Interviewer: The target is an XRE family transcriptional regulator from Massilia: MSTTTTDRKFVTIDVNNPAYNVGELLDTVMAKLAVKNDAALSRELGVSPTIVSNIRNVKVALSAAMMIRIHDVADMSITTIRSFLIAPPK

The starting nanobody, numbered sequentially along its chain, is: EVQLVESGGGLVQPGRSLTLSCAASGSISSKRLMGWYRQAPGKQRELVAAISIGVIIYADSVKGRFTISRDNAKNSIYLQMNSLRPEDTALYYCARSSGSKGGSFYWGQGTQVTVSS

Modelled complex:
């Protein structure tokens, strides 16, 4: 089975890939919500500051649940959110 | 270390236009959030416009009048400011997010925009 088809059909988020820019995603969400720090961001997202810190520092991967939360709170499409985290199509 | 160099500020009459430019030194990912903040005397610094991959943000007070754009080849962003009003008078800062420390930005020195008769 071709790895090309599998890779392109199921682009999996890889936190070790240089294309994984979760910090930039979070900073963009902060700008959209007009909040100034991760503590304020965590309050807007309805999660603990520890969760936001762990995501930013790549202690944990950004979960699908968190992507949905960002989508709902910050009015960002899932496609846009993923564009911070995966390599662009060639 | 990132350095940001702003240009294009000045004194203009109400209703006129200005274009601000900001060039970033070093290699800058196209995903990096960059933007323009402004601070008028006696007020807090506020976001004017920001741009990232797939996202453009404007303050409500400038929507329809200001346009932010990015030239990735030049590591630069621009702010086209049309229909300027006296209320737009401020020191305008180019900013780039850190990514690693929430709320931390690299800032330019600022360029003064004064809108006055």
């Amino acid at each position: 089975m071709s790895t090309t088809t599998t890779d392109r059909k199921f682009v999996t988020i890889d936190v070790n890939n240089p294309a994984y820019n979760v910090g930039e995603l979070l900073d963009t969400v902060m700008a959209k919500l007009a909040v100034k720090n991760d503590a304020a961001l965590s309050r807007e997202l309805g999660v603990s500051p520890t969760i936001v810190s762990n995501i930013r520092n790549v202690k944990v991967a950004l979960s699908a649940a968190m992507m949905i939360r960002i989508h709902d709170v910050a009015d960002m499409s899932i496609t846009t959110i993923r564009s911070f985290l995966i390599a662009p199509p060639k | 270390e990132v350095q940001l160099v702003e240009s294009g500020g000045g004194l203009v009459q109400p209703g006129r236009s200005l274009t601000l430019s900001c060039a970033a030194s070093g290699s800058i990912s196209s995903k990096r959030l960059m933007g323009w903040y402004r601070q008028a005397p006696g007020k807090q610094r506020e976001l004017v416009a920001a741009i990232s991959i797939g996202v453009i943000i404007y303050a409500d007070s400038v929507k329809g009048r200001f346009t932010i754009s990015r030239d990735n080849a030049k590591n630069s962003i621009y702010l086209q400011m049309n229909s300027l009003r006296p209320e737009d008078t401020a020191l305008y800062y180019c900013a780039r997010s850190s990514g690693s420390k929430g709320g931390s930005f690299y800032w330019g020195q600022g360029t003064q925009v004064t809108v006055s008769s």

Designer: All structures and binding outcomes here are computational estimates, and none has been measured.

Interviewer: The first round is S104D, at a CDR3 serine with no steady hold on the target. What happens?

Designer: It is predicted to bind worse than the start, which remains our reference. The aspartate only brushes target K36 and N37, while the pose shifts and binder K31 loses hydrogen bonds to the backbone of target A19 and S83. That loss may outweigh any attraction to the target's lysine.

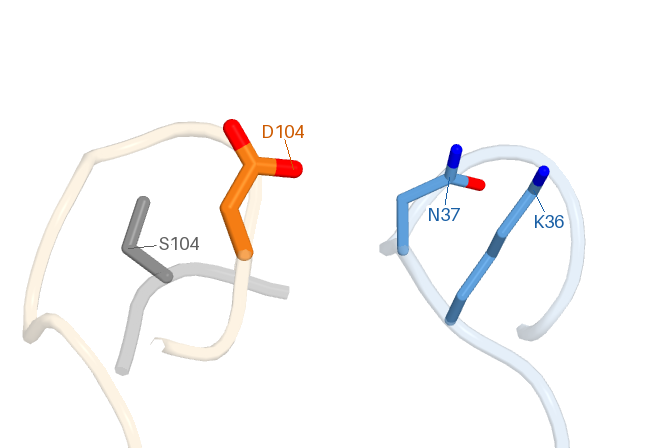
S104D beside target K36 and N37, with the old side chain gray, the new one orange and target residues blue. Only one of the repeated predictions is pictured each time, with dashes for its possible hydrogen bonds; the description keeps to bonds found in a majority of the models.

Interviewer: In CDR1, K31 hydrogen-bonds to the backbone of target A19, S83, F84 and I86. What about K31R?

Designer: Predicted binding is weaker. Of those bonds, arginine keeps only the one to S83. Lysine's compact charged tip probably fits this cluster of backbone oxygens better than a broad, flat group.

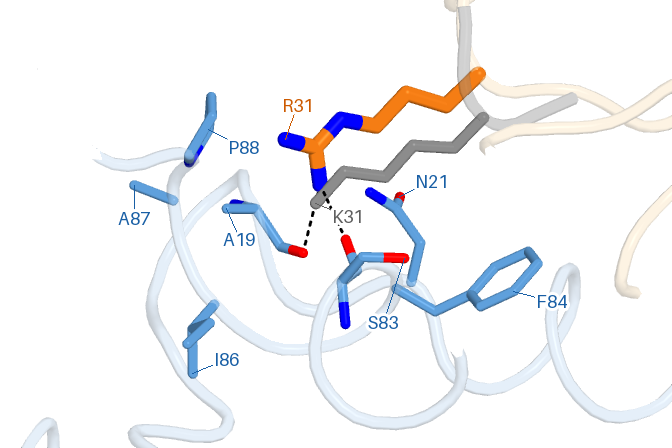
K31R among target A19, N21, S83, F84 and I86.

Interviewer: S97 in CDR3 hydrogen-bonds to target E24 and D27. How does S97L fare?

Designer: It is expected to reduce affinity sharply. Leucine scarcely reaches E24, and binder L33 and S52 lose hydrogen bonds too. A bulky hydrocarbon seems poorly suited to this acidic spot.

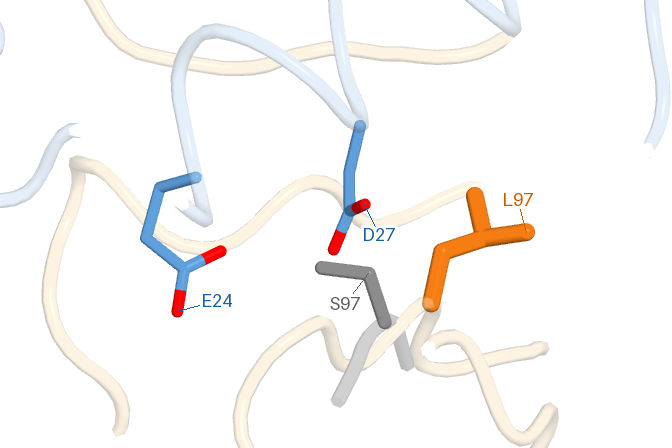
S97L with target E24 and D27.

Interviewer: R32K+G103W changes a CDR1 arginine salt-bridged to target E24, and a CDR3 glycine grazing target D27, M30 and K36. The result?

Designer: The pair is less likely to bind, by the model. Lysine keeps the salt bridge and tryptophan lies against target D27, M30, A31 and K36, but binder S52 loses its bond to target T28. Neither mutation can be blamed alone.

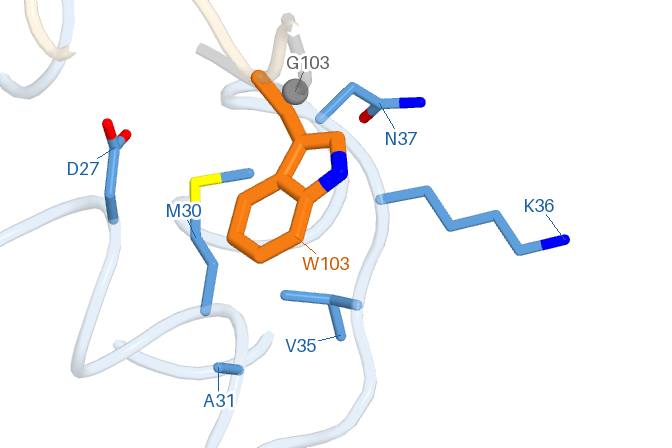
G103W with target D27, M30, A31 and K36.

Interviewer: And R32H+G103E, replacing the same salt-bridging arginine and lightly touching glycine?

Designer: Predicted binding is about unchanged, so the reference stays. Histidine touches target E24 without a salt bridge, and glutamate meets target N37. A loss and a gain may cancel.

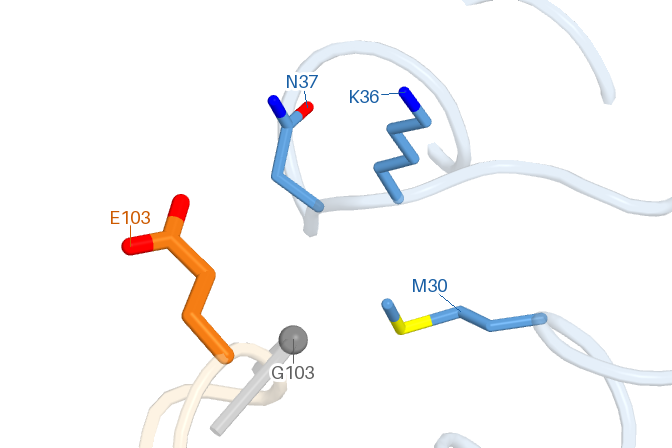
G103E with target M30, K36 and N37.

Interviewer: In CDR2, S52 hydrogen-bonds to target T28 and touches F84, while G54 just reaches target T80. What does S52T+G54I do?

Designer: It is expected to enhance affinity and becomes the reference. Threonine gives up the hydrogen bond, but isoleucine rests on target S83 and F84. The pose shifts, bringing framework Y37 and L47 onto target A31 and loosening binder K31. New hydrophobic contact plausibly pays for the lost bonds.

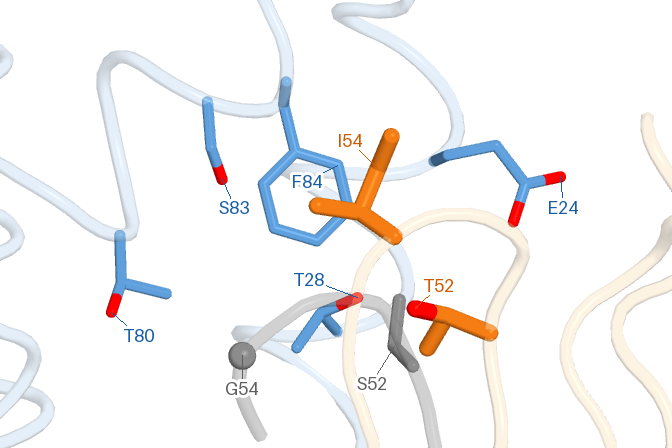
S52T+G54I with target E24, T28, T80, S83 and F84.

Interviewer: Binder I53 now touches target N21 and E24, next to I54 on target S83 and F84. What about I53S+I54V?

Designer: This is predicted to bind better, and both mutations carry forward. Serine hydrogen-bonds to target E24 through its backbone and side chain, valine retains the isoleucine's contacts, and binder T52 and V55 settle against the target. A hydroxyl probably suits E24 better than a hydrocarbon, though the two effects aren't separated.

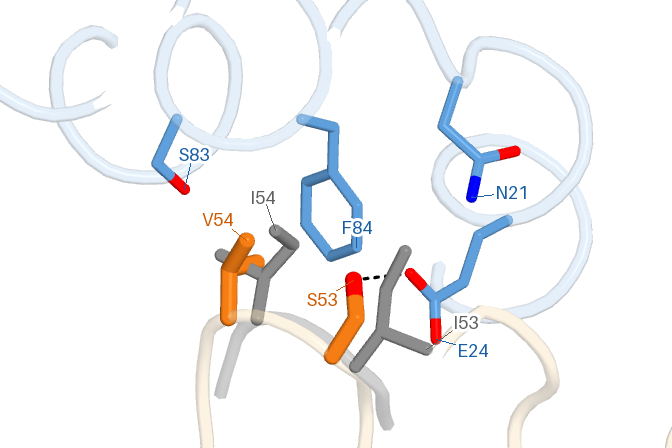
I53S+I54V with target N21, E24, S83 and F84.

Interviewer: L33 in CDR1 contacts target T28, and F105 in CDR3 covers target M30 and A31. How does L33Y+F105E compare?

Designer: It is far less likely to bind, by the model. No reliable pose emerges, so there are no new contacts to interpret. Placing a charge against that nonpolar patch could be costly, as could enlarging position 33.

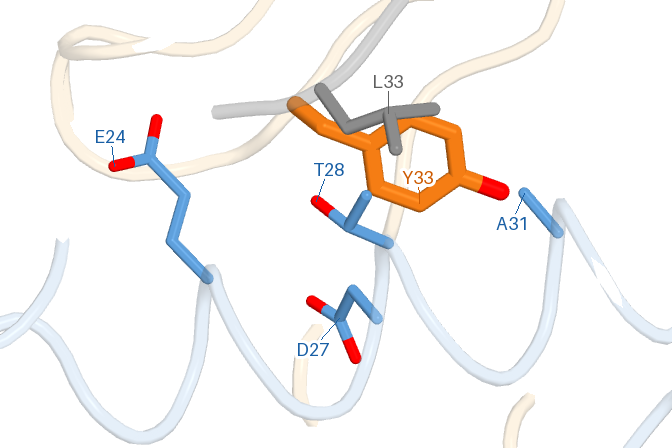
L33Y with target E24, D27, T28 and A31.

Interviewer: Binder K31 now bonds to the backbone of target P18, and K101 in CDR3 touches target N57. What follows from K31R+K101S?

Designer: Expected affinity holds roughly level, and neither is kept. Arginine has no stable contact, and serine skims target D38, R56 and N57. Binder K31 apparently matters less in this pose than at the start.

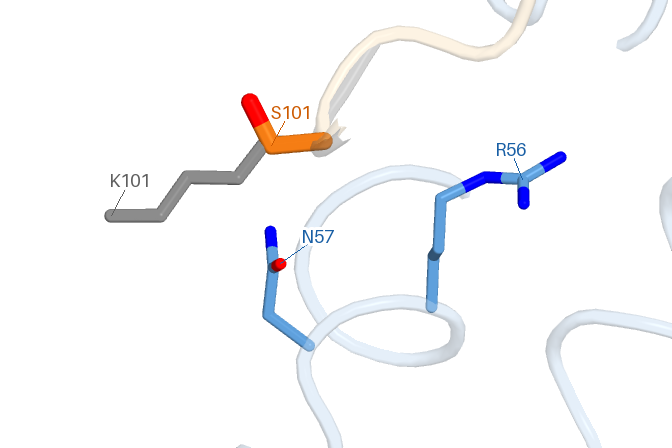
K101S with target R56 and N57.

Interviewer: V55N+F105V replaces a CDR2 valine lying on target T80 and F84, plus the phenylalanine on target M30 and A31. What happens?

Designer: Predicted binding is much weaker. Asparagine bonds to the backbone of target S83, and V105 keeps the old contacts while adding target D27 and a backbone bond to K36. However, the pose shifts, and binder L47 leaves target A31 and K32. The new bonds seem not to repay the disturbed packing.

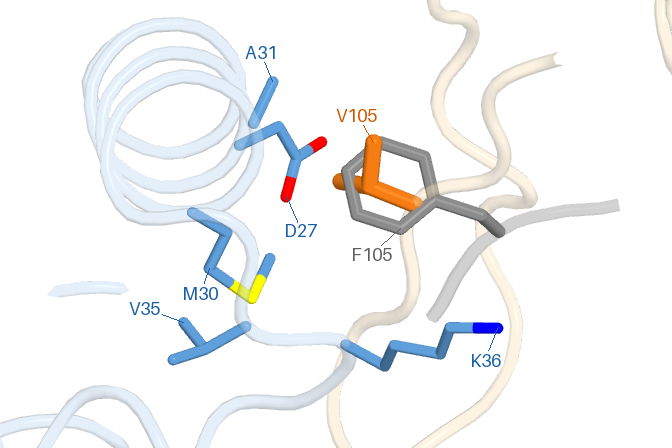
F105V with target D27, M30, A31 and K36.

Interviewer: What about L33Y+G102R? The leucine touches target T28, and the CDR3 glycine shares a backbone hydrogen bond with target D38.

Designer: That pair is predicted to bind far worse. Arginine preserves the backbone bond, and tyrosine spreads across target D27, T28 and A31. These contacts don't explain the drop.

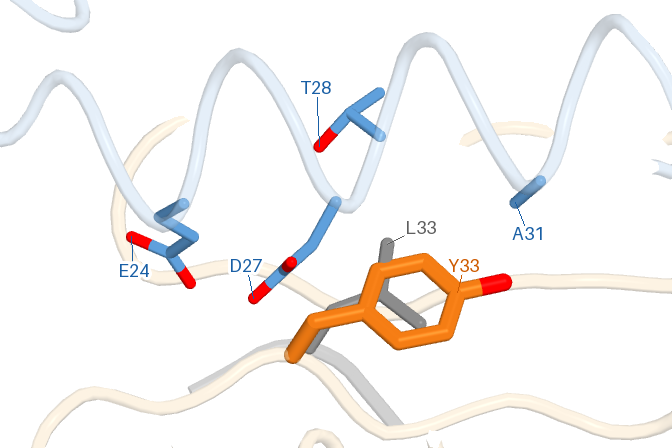
L33Y with target E24, D27, T28 and A31.

Interviewer: Binder S104 now lightly touches target M30 and K36. How does S104D do on this reference?

Designer: It is again expected to reduce affinity. Aspartate only grazes target K36, forming no salt bridge, so it may shed water without gaining a partner.

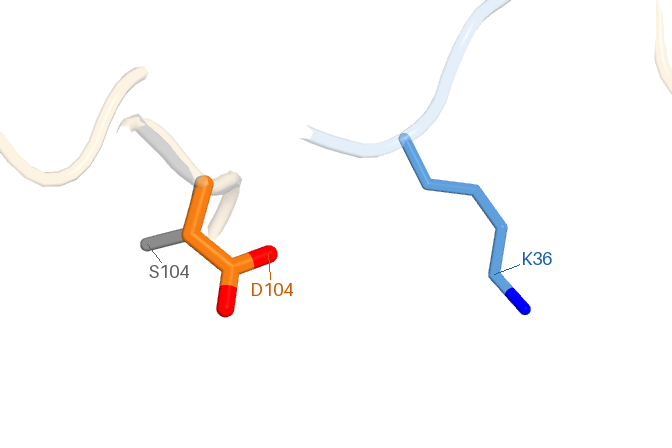
S104D with target K36.

Interviewer: R32H+L33Y alters CDR1 neighbors, one brushing target E24 and the other resting on target T28. The outcome?

Designer: Predicted binding is far weaker. Histidine makes no lasting contact, tyrosine again covers target D27, T28 and A31, and binder S97 loses its bond to D27. All three designs with L33Y fare badly, suggesting the ring crowds this helix, although it always comes with another mutation.

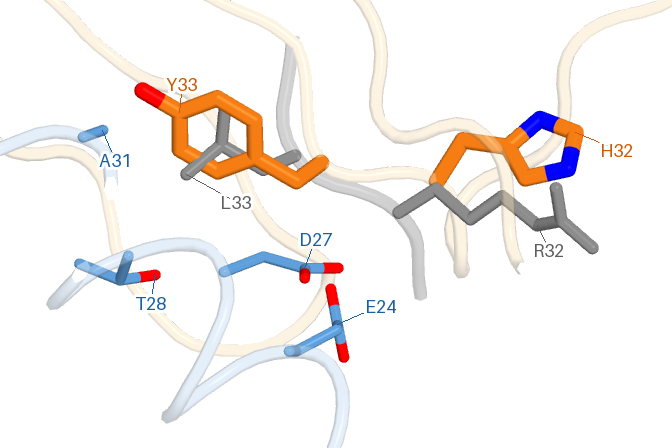
R32H+L33Y with target E24, D27, T28 and A31.

Interviewer: Binder V54 sits against target S83 and F84. What does V54L change?

Designer: It is predicted to bind worse. Leucine touches the same residues, but binder L47, T52 and V55 lose contact with target K32, F84 and T80, respectively. Since equally large isoleucine was part of an earlier gain, shape may matter: valine and isoleucine both branch close to the backbone.

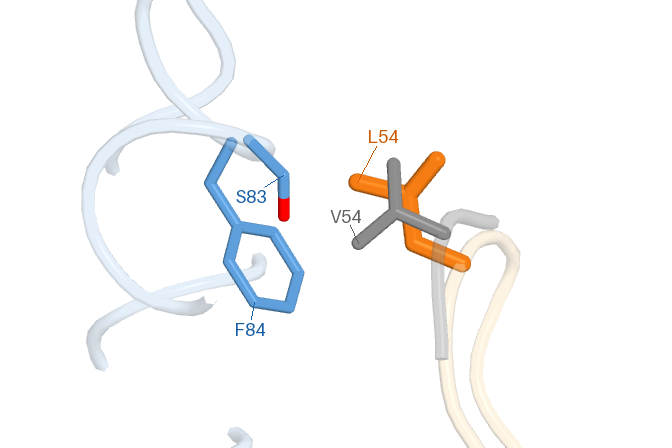
V54L with target S83 and F84.

Interviewer: I57 in CDR2 leans on target K32, and binder S97 hydrogen-bonds to target D27. What about I57F+S97T?

Designer: The model makes it much less likely to bind. Threonine keeps the bond and phenylalanine reaches target T28 as well as K32, but binder L47 comes off target A31. Extra bulk at either position might disturb the fit.

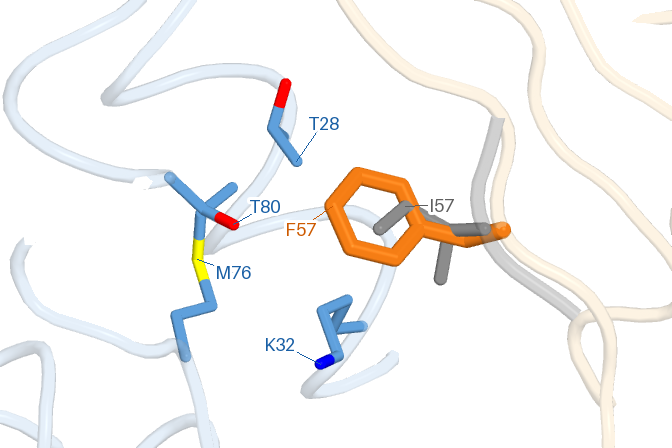
I57F with target T28, K32, M76 and T80.

Interviewer: G102Y+G103A replaces two CDR3 glycines, the first backbone-bonded to target D38, the second skimming target residues including K36 and N37. How does it do?

Designer: Expected affinity falls. Tyrosine merely brushes N37 and alanine K36, while the D38 bond disappears and binder K101 leaves target N57. The loop may need glycine's flexibility, though arginine at 102 did preserve that bond.

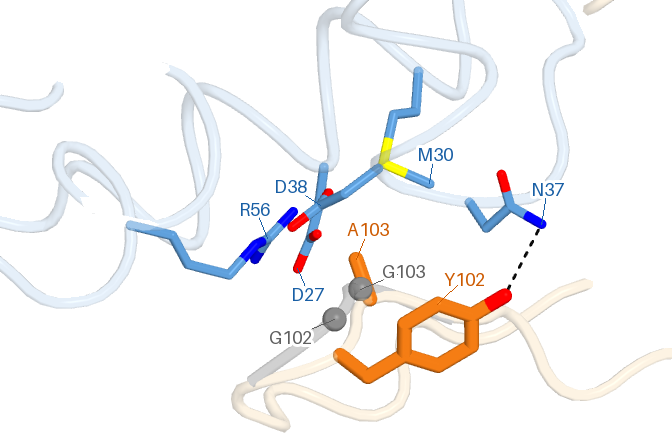
G102Y+G103A with target M30, N37, D38 and R56.

Interviewer: And S97G, at the serine hydrogen-bonded to target D27?

Designer: Predicted binding is stronger, making this the new reference. Glycine hardly touches D27, but the backbone of binder G99 now bonds to it, while binder R32 and L33 gain bonds to target N21 and E24. Some contact from binder Y37, L47 and V55 is lost. Removing the side chain probably lets the neighboring backbone approach the target.

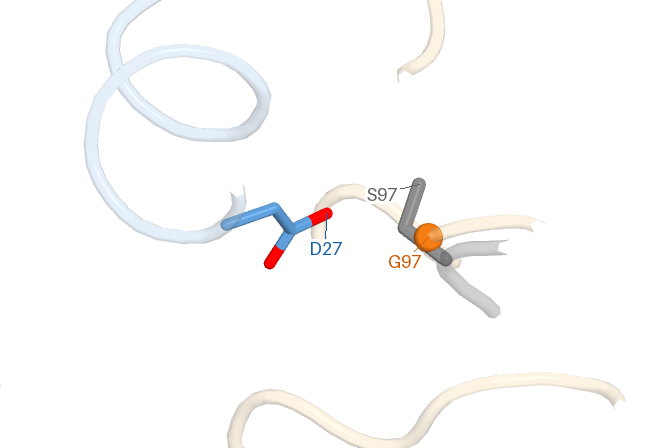
S97G with target D27.

Interviewer: Binder G103 lies loosely beside target D27, M30, R56 and the stretch from K36 to D38. What does G103D do?

Designer: It is less likely to bind, by the model. Aspartate finds no steady partner, and binder R32, L33 and G102 lose bonds to target N21, E24 and D38. Nearby acids may repel it, or the loop may resist its shape. Glutamate here was tolerated alongside R32H in the earlier pose, so charge alone is an uncertain explanation.

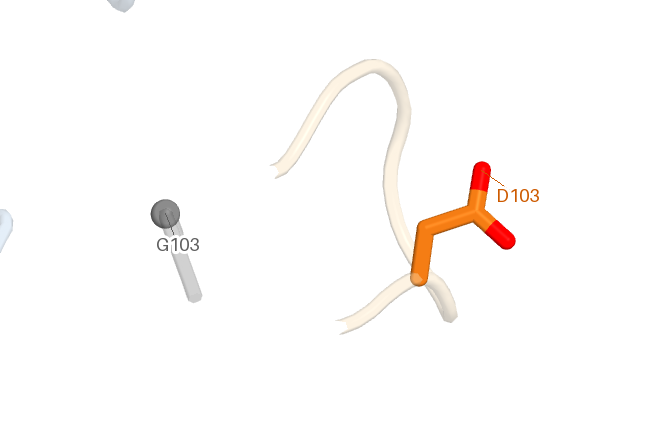
G103D, with the old binder laid onto the new pose and no target residue close enough to draw.

Interviewer: Binder F105 now rests against target D27 and M30. What about F105M?

Designer: It is expected to reduce affinity. Methionine retains only M30, and although binder S98 gains a bond to target R56, those to target N21 and D38 vanish. The rigid ring may help hold the loops in place.

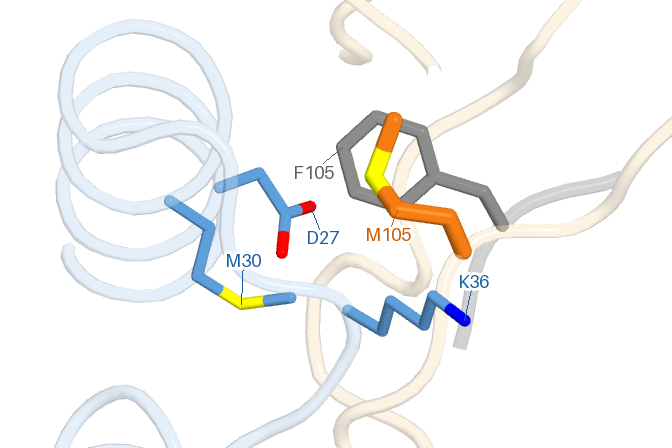
F105M with target D27, M30 and K36.

Interviewer: Which design comes out best overall?

Designer: The one carrying S52T+I53S+G54V+S97G, which has a confidently modelled interface and is predicted to bind far better than the start: EVQLVESGGGLVQPGRSLTLSCAASGSISSKRLMGWYRQAPGKQRELVAAITSVVIIYADSVKGRFTISRDNAKNSIYLQMNSLRPEDTALYYCARGSGSKGGSFYWGQGTQVTVSS

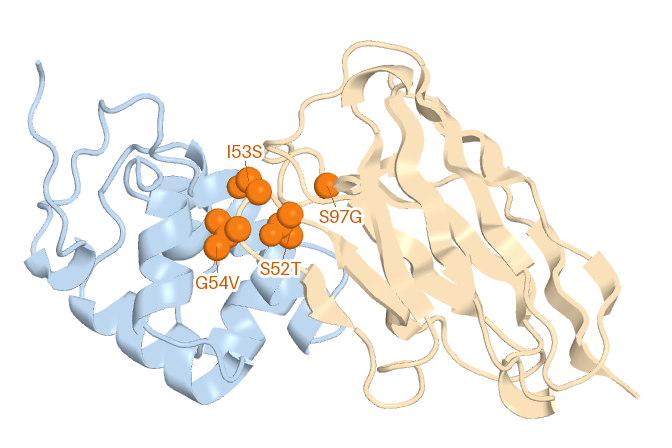
The whole final complex, with the target pale blue, the binder pale orange and side chains that differ from the start as orange spheres.

Interviewer: So what does this target want from a binder?

Designer: The predictions favor small residues and backbone hydrogen bonds around its acidic side chains. Target E24 takes bonds from binder S53 and the backbone of R32 and L33. With glycine at binder position 97, the G99 backbone reaches target D27 and R56, while binder G102 pairs with the backbone of target D38.

Around that polar center, they favor closely sized packing groups: binder T52 and V54 on target F84, L33 on target T28, L47 on target A31, I57 on target K32, and aromatic F105 on target M30.

They disfavor leucine at binder positions 54 or 97, aspartate at 103 or 104, and methionine at 105. Paired mutations also argue against tyrosine at 33 and replacing both glycines at 102 and 103. Added contacts often accompany weaker predicted binding, so judge each side chain also by what it lets its neighbors do.